The target is an ASCH domain-containing protein from Actinomycetes.

Target sequence: MTFDSQKPPQSAVRVMHLRRPYLDLVASGAKTVEVRVTYPNRRDLAPGQLIRFQAEGAHVLTRVTRVSRYASFEEMLDHEDVAAISGVPESREELLTAIRSIYDETKESLGVITLEVHVVTSES

Starting minibinder: DDDDGGNRSKPMSKYADAMLILFAALDLFKQTIEAIRNGDSDETVRSLTTRFIEFSKRFVEQFIKELKQQ

Backbone model:
């Protein structure tokens, strides 16, 4: 099973919200991996996708360079760099606790998706 | 697009948000030092320095906001 490659235009921009401090970490380049649960509308995310991370009063445009999918946050942390996800000094256990404070077991059971992103310069 | 980015809406502890912004600023400072080490243009170094200053200002603003939340 592979892609149909009919994914529509890279110019389509998806908006994802982050609290301003995490948006700042993405904007600086310190945080390069975002973790979400796999809601149905995220199943078609693929490398090349433009994502505008949004907070009150700020945004940063990024491009997805990698999409990875896992069954649980523990499996995800076996394969991802904690520093890339958190953008700050943080242990695996601290990060796992923080993520599980956001998502309960029911949401974790939907599956875990990670998006590696790079900041892109907007045209103006 | 559905979004749950507000799920990290509460700070893990007092001053945690200010610390996150400080780390973002420090990352820009590291990039500035690396640019200098690599012999990058004055314009590049100034751009990185300007961004470092902007993020440092945002850190101070966030820290002052958190001090007032007694």
């Amino acid at each position: 099973m592979t892609f149909d490659s009919q994914k529509p235009p890279q110019s389509a921009v998806r908006v994802m919200h982050l609290r301003r401090p995490y948006l700042d970490l993405v904007a600086s380049g310190a945080k390069t991996v975002e973790v979400r649960v796999t809601y149905p509308n995220r199943r078609d995310l693929a490398p090349g996708q433009l994502i505008r991370f949004q907070a009150e009063g700020a945004h940063v445009l990024t491009r997805v360079t990698r999409v990875s999918r896992y069954a649980s946050f523990e499996e995800m942390l076996d394969h991802e760099d904690v520093a890339a996800i958190s953008g700050v000094p943080e242990s695996r256990e601290e990060l796992l606790t923080a993520i599980r404070s956001i998502y309960d077991e029911t949401k974790e059971s939907l599956g875990v998706i990670t998006l590696e992103v790079h900041v892109v310069t907007s045209e103006s | 697009d559905d979004d749950d980015g507000g799920n990290r809406s509460k700070p893990m502890s007092k001053y945690a948000d200010a610390m996150l912004i400080l780390f973002a600023a420090l990352d820009l400072f590291k990039q500035t030092i690396e640019a200098i080490r690599n012999g990058d243009s004055d314009e590049t170094v100034r751009s990185l320095t300007t961004r470092f200053i902007e993020f440092s200002k945002r850190f101070v603003e966030q820290f002052i906001k958190e001090l007032k939340q007694q």

All structures and outcomes here are computed predictions, untested by experiment.

## Variant 1: D1N

How does D1N compare with the starting binder?

Prediction: It probably matches it. Binder Asp1 only grazes target Asn41, and Asn1 has no lasting contact, so there seems little to lose. The starting design remains the baseline, the design on which new mutations are made.

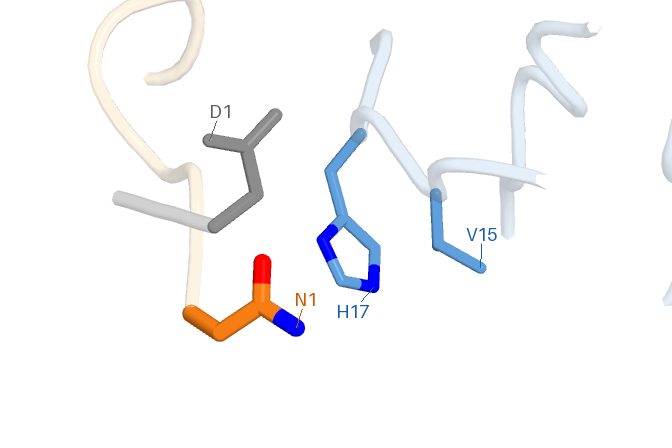
D1N near target Val15 and His17, with the old binder overlaid on the new pose, the old side chain gray, the new one orange and target residues blue. Throughout, dashed lines are the polar contacts of just the one model drawn; some don't hold up in repeat predictions, and the text doesn't count them.

## Variant 2: D4H/P11T/F23L

What does D4H/P11T/F23L do to recognition of the target?

Prediction: Modelled recognition suffers badly. Binder Asp4 forms salt bridges with target Arg36 and Arg42 and hydrogen bonds with Tyr39 and Tyr103. Binder Phe23 rests against target Val88 and Pro89, while binder Pro11 brushes target Arg19. The variant cannot be placed reliably. Losing the negative charge is a plausible cause, but no mutation is isolated.

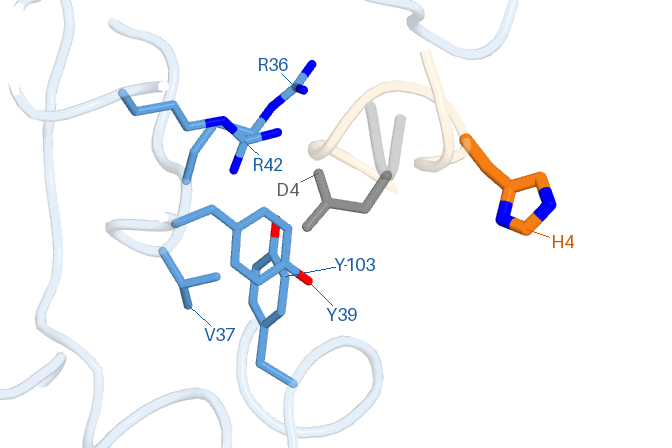
D4H overlaid on the earlier pose, among target Arg36, Tyr39, Arg42 and Tyr103.

## Variant 3: D17G

Would D17G make a stronger or weaker binder?

Prediction: Weaker, as computed. In the binder's first helix, Asp17 pairs with target Arg19 and leans on Pro21. With glycine, no dependable pose emerges, perhaps because it both removes the salt bridge and loosens the helix.

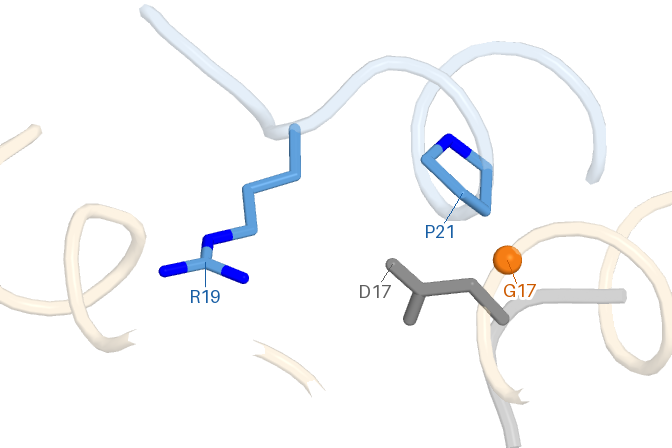
D17G beside target Arg19 and Pro21.

## Variant 4: R8Q/S13N

Which way does binding move with R8Q/S13N?

Prediction: Expected binding rises sharply, and this becomes the baseline. In the binder's loop, Gln8 settles against target Arg19, which Arg8 hardly reached. Binder Asn13 hydrogen-bonds to target Tyr22, where Ser13 had no steady partner. Binder Asp2 also gains a backbone hydrogen bond with target Val15. Less repulsion between arginines and the new bonds may both help.

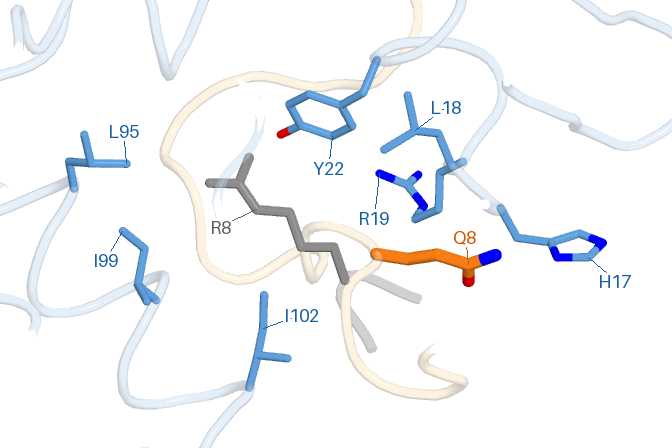
R8Q near target His17, Arg19, Tyr22 and Ile102.

## Variant 5: Y15F

What's the verdict on Y15F?

Prediction: Strongly unfavourable, with much weaker modelled binding. Binder Tyr15 lies against target Val88 and Pro89 and hydrogen-bonds to the Pro89 backbone. Phe15 keeps none of this, suggesting that the hydroxyl holds the ring in place in this baseline.

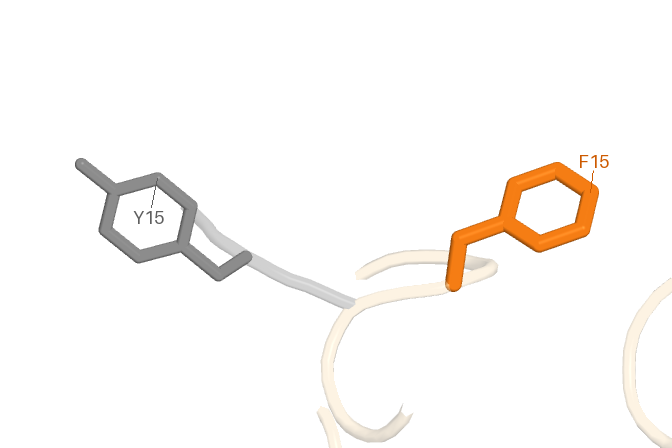
Y15F with the old binder overlaid on the new pose and no target residue close enough to draw.

## Variant 6: G5A/Y15F/D27Y

How does G5A/Y15F/D27Y measure up to the baseline?

Prediction: It probably outperforms it, and all three mutations carry forward. Binder Asp27 touched target Ala30 and hydrogen-bonded to its backbone. Tyr27 gives up that bond but spreads across target Ser28, Gly29 and Ala30. Binder position 5 has no stable contact either way, and Phe15 again loses the tyrosine's contacts. Broader packing at 27 may offset that loss, though G5A could also contribute.

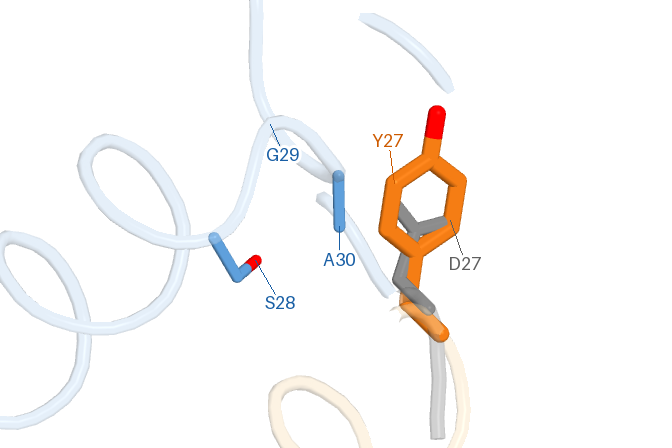
D27Y beside target Ser28, Gly29 and Ala30.

## Variant 7: L20V

How is recognition affected by L20V?

Prediction: Computed recognition improves, giving a new baseline. Binder Val20 meets the same hydrophobic patch as Leu20: target Pro21, Tyr22, Leu25 and Val88. The backbone of binder Met12 gains a hydrogen bond to target Tyr22, so the shorter side chain may let the loop settle.

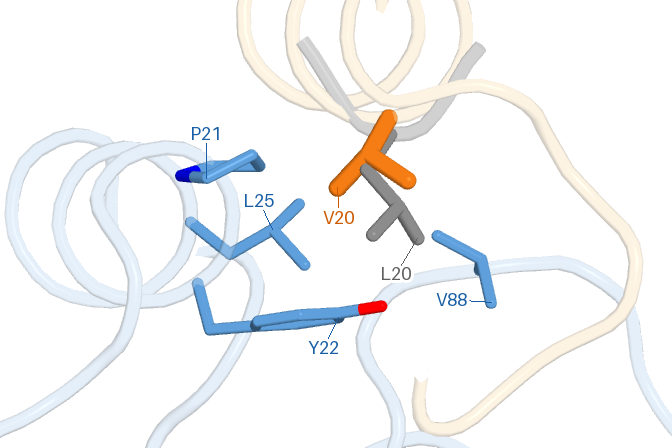
L20V among target Pro21, Tyr22, Leu25 and Val88.

## Variant 8: Q8F/V20G/A24D

Is the binder stronger or weaker with Q8F/V20G/A24D?

Prediction: It is expected to be far weaker, and its pose is uncertain. Binder Gln8 only skims the target by now, but Val20 covers the hydrophobic patch and Ala24 touches target Leu25. Stripping away the valine and putting a charge beside that leucine could each be costly.

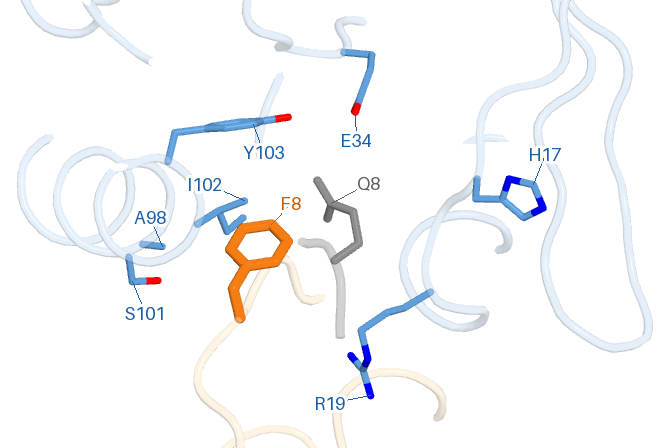
Q8F overlaid on the earlier pose, near target His17, Arg19, Ile102 and Tyr103.

## Variant 9: N7Q/E43S

Where does N7Q/E43S take binding?

Prediction: Modelled binding goes down. Binder Asn7 brushes target Ile102 and Tyr103, whereas Gln7 meets target Leu18 in a shifted pose. Binder Asp2, Asp4 and Met12 each lose a polar contact. Position 43, in the binder's second helix, has no steady contact before or after.

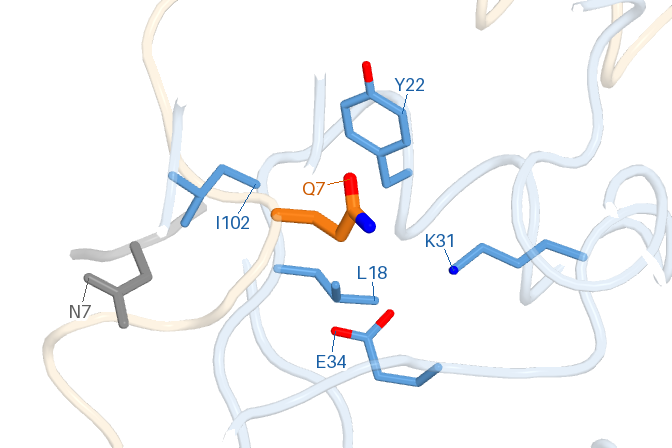
N7Q near target Leu18, Tyr22 and Ile102, with the old binder overlaid on the new pose.

## Variant 10: N7Q

What's the verdict on N7Q alone?

Prediction: Neutral, with computed binding about the same, so the baseline stays. Binder Gln7 rests on target Ile102, which Asn7 only grazed. The previous decline therefore seems to involve E43S, alone or in combination, though the contacts do not explain how.

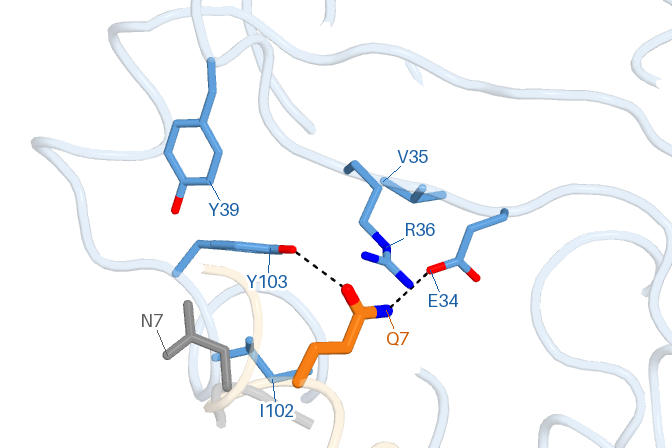
N7Q near target Arg36, Tyr39, Ile102 and Tyr103.

## Variant 11: F15L

How does F15L fare against the baseline?

Prediction: It probably underperforms. In the current baseline, binder Phe15 does reach target Val88 and Pro89, while Leu15 reaches only Val88. Other losses include the salt bridge from binder Lys14 to target Glu94, suggesting that the broad ring helps position the loop.

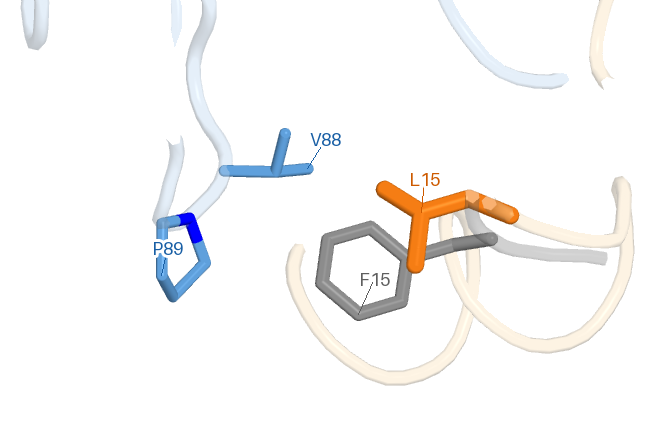
F15L beside target Val88 and Pro89.

## Variant 12: N7Q/I21L

What happens to recognition with N7Q/I21L?

Prediction: Modelled recognition suffers greatly. Binder Gln7 skims target Ile102 and Tyr103 much as Asn7 did. Binder Leu21, however, sits against target Asp24, where Ile21 sat against Pro21, and binder Val20 loses target Tyr22. Since N7Q alone is neutral, suspicion falls on I21L.

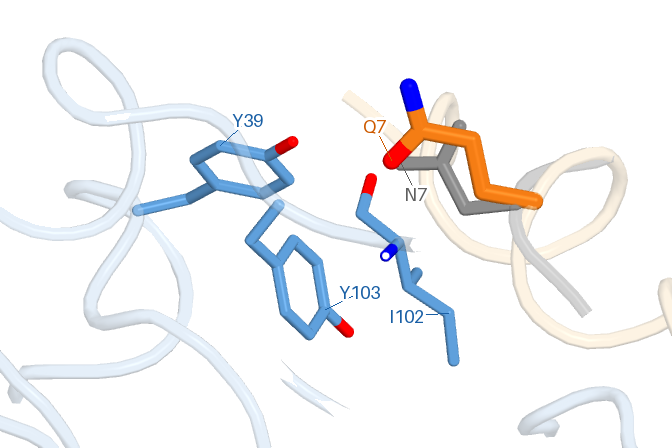
N7Q beside target Tyr39, Ile102 and Tyr103.

## Variant 13: K10P/A24I

Would K10P/A24I strengthen or weaken the binder?

Prediction: Expected binding is much weaker, with no trustworthy pose. Binder Lys10 lightly touches target Arg19 and Ser101, and binder Ala24 lies against target Leu25. Proline might distort the loop, or isoleucine might crowd a snug site; this variant cannot separate the two.

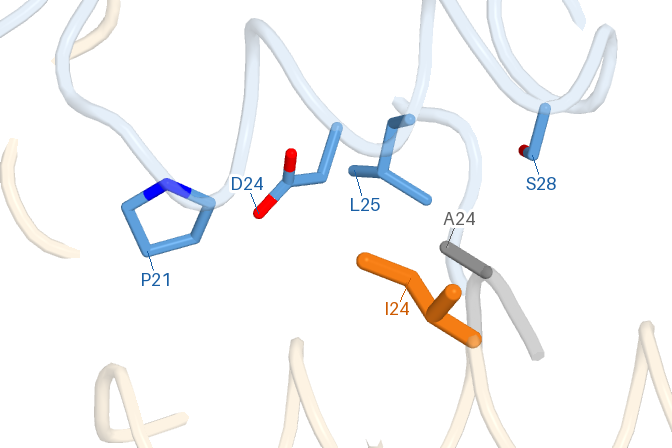
A24I near target Pro21, Asp24, Leu25 and Ser28.

## Variant 14: R51Q

In which direction does R51Q move binding?

Prediction: Computed binding stays roughly flat, and the baseline is kept. Arg51, in the binder's second helix, hydrogen-bonds to the backbone of target Ala27, which Gln51 scarcely reaches. That bond appears dispensable.

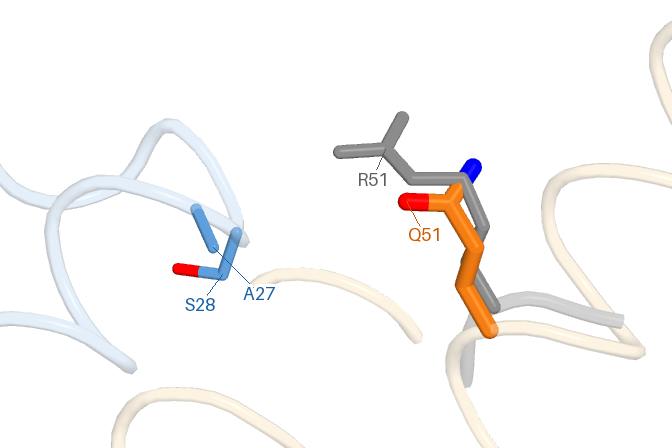
R51Q beside target Ala27 and Ser28.

## Variant 15: V20L/I21A/E61D

What's the verdict on V20L/I21A/E61D?

Prediction: Unfavourable, with weaker modelled binding. Binder Leu20 keeps the valine's partners, Ala21 loses target Pro21, and binder position 61 has no lasting contact either way. The pose shifts, breaking the loop's bonds to target Tyr22 and Glu94. Undoing L20V and shrinking position 21 may both contribute.

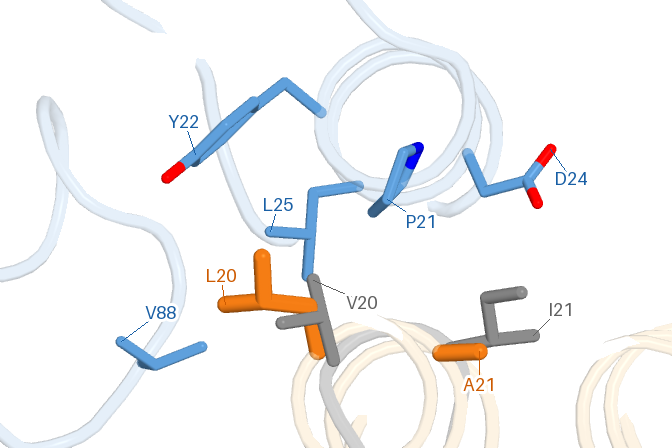
V20L and I21A among target Pro21, Tyr22, Asp24, Leu25 and Val88.

## Variant 16: I21L

How does I21L alone compare with the baseline?

Prediction: It probably falls far short. Binder position 21 again trades target Pro21 for Asp24. Binder Val20 loses target Tyr22, and binder Asp4 loses its salt bridge to target Arg36. Leucine and isoleucine are the same size, so shape is the likely issue: isoleucine branches nearer the backbone, which may suit the proline ring.

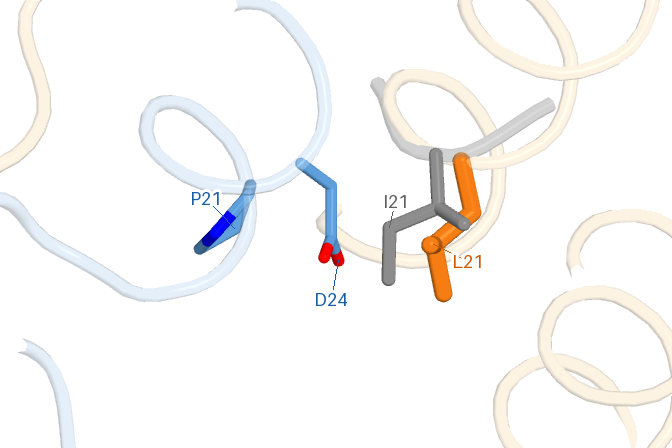
I21L beside target Pro21 and Asp24.

## The resulting design

The best design is variant 7, which carries G5A/R8Q/S13N/Y15F/L20V/D27Y. It is predicted to be far better than the start, with a confidently modelled interface.

Final sequence: DDDDAGNQSKPMNKFADAMVILFAALYLFKQTIEAIRNGDSDETVRSLTTRFIEFSKRFVEQFIKELKQQ

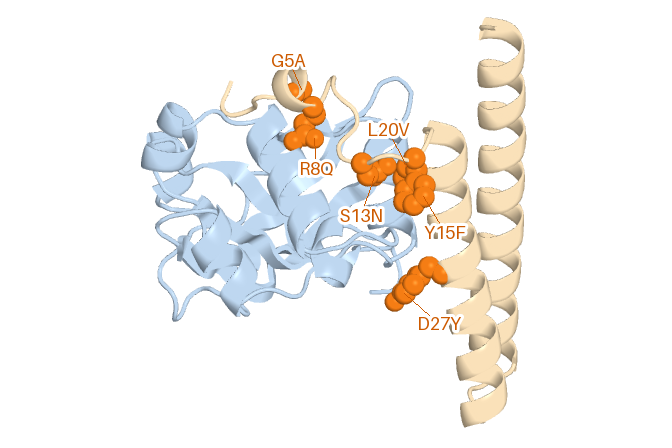
The final complex, with the target pale blue, the binder pale orange and side chains that differ from the start as orange spheres.

## What this target wants

The predictions favor a closely fitted hydrophobic face on the binder's first helix, covering target Pro21, Tyr22, Leu25 and Val88. On the binder, that means valine over leucine at 20 and isoleucine over leucine at 21, with Asp17 alongside to pair with target Arg19. Binder Phe23, a small Ala24 and an aromatic Tyr27 extend this face, though each was changed only together with other positions.

In the binder's loop, the favored design presents acidic Asp3 and Asp4 to the basic patch around target Arg36. Binder Asn13 and the Met12 backbone hydrogen-bond to target Tyr22, and an aromatic ring at binder position 15 covers target Val88 and Pro89.

The predictions argue against glycine at binder position 17 and leucine at 15 or 21, and more tentatively against charge or bulk at 24. Even conservative mutations need judging in context: Y15F fares badly alone, yet is part of the best design.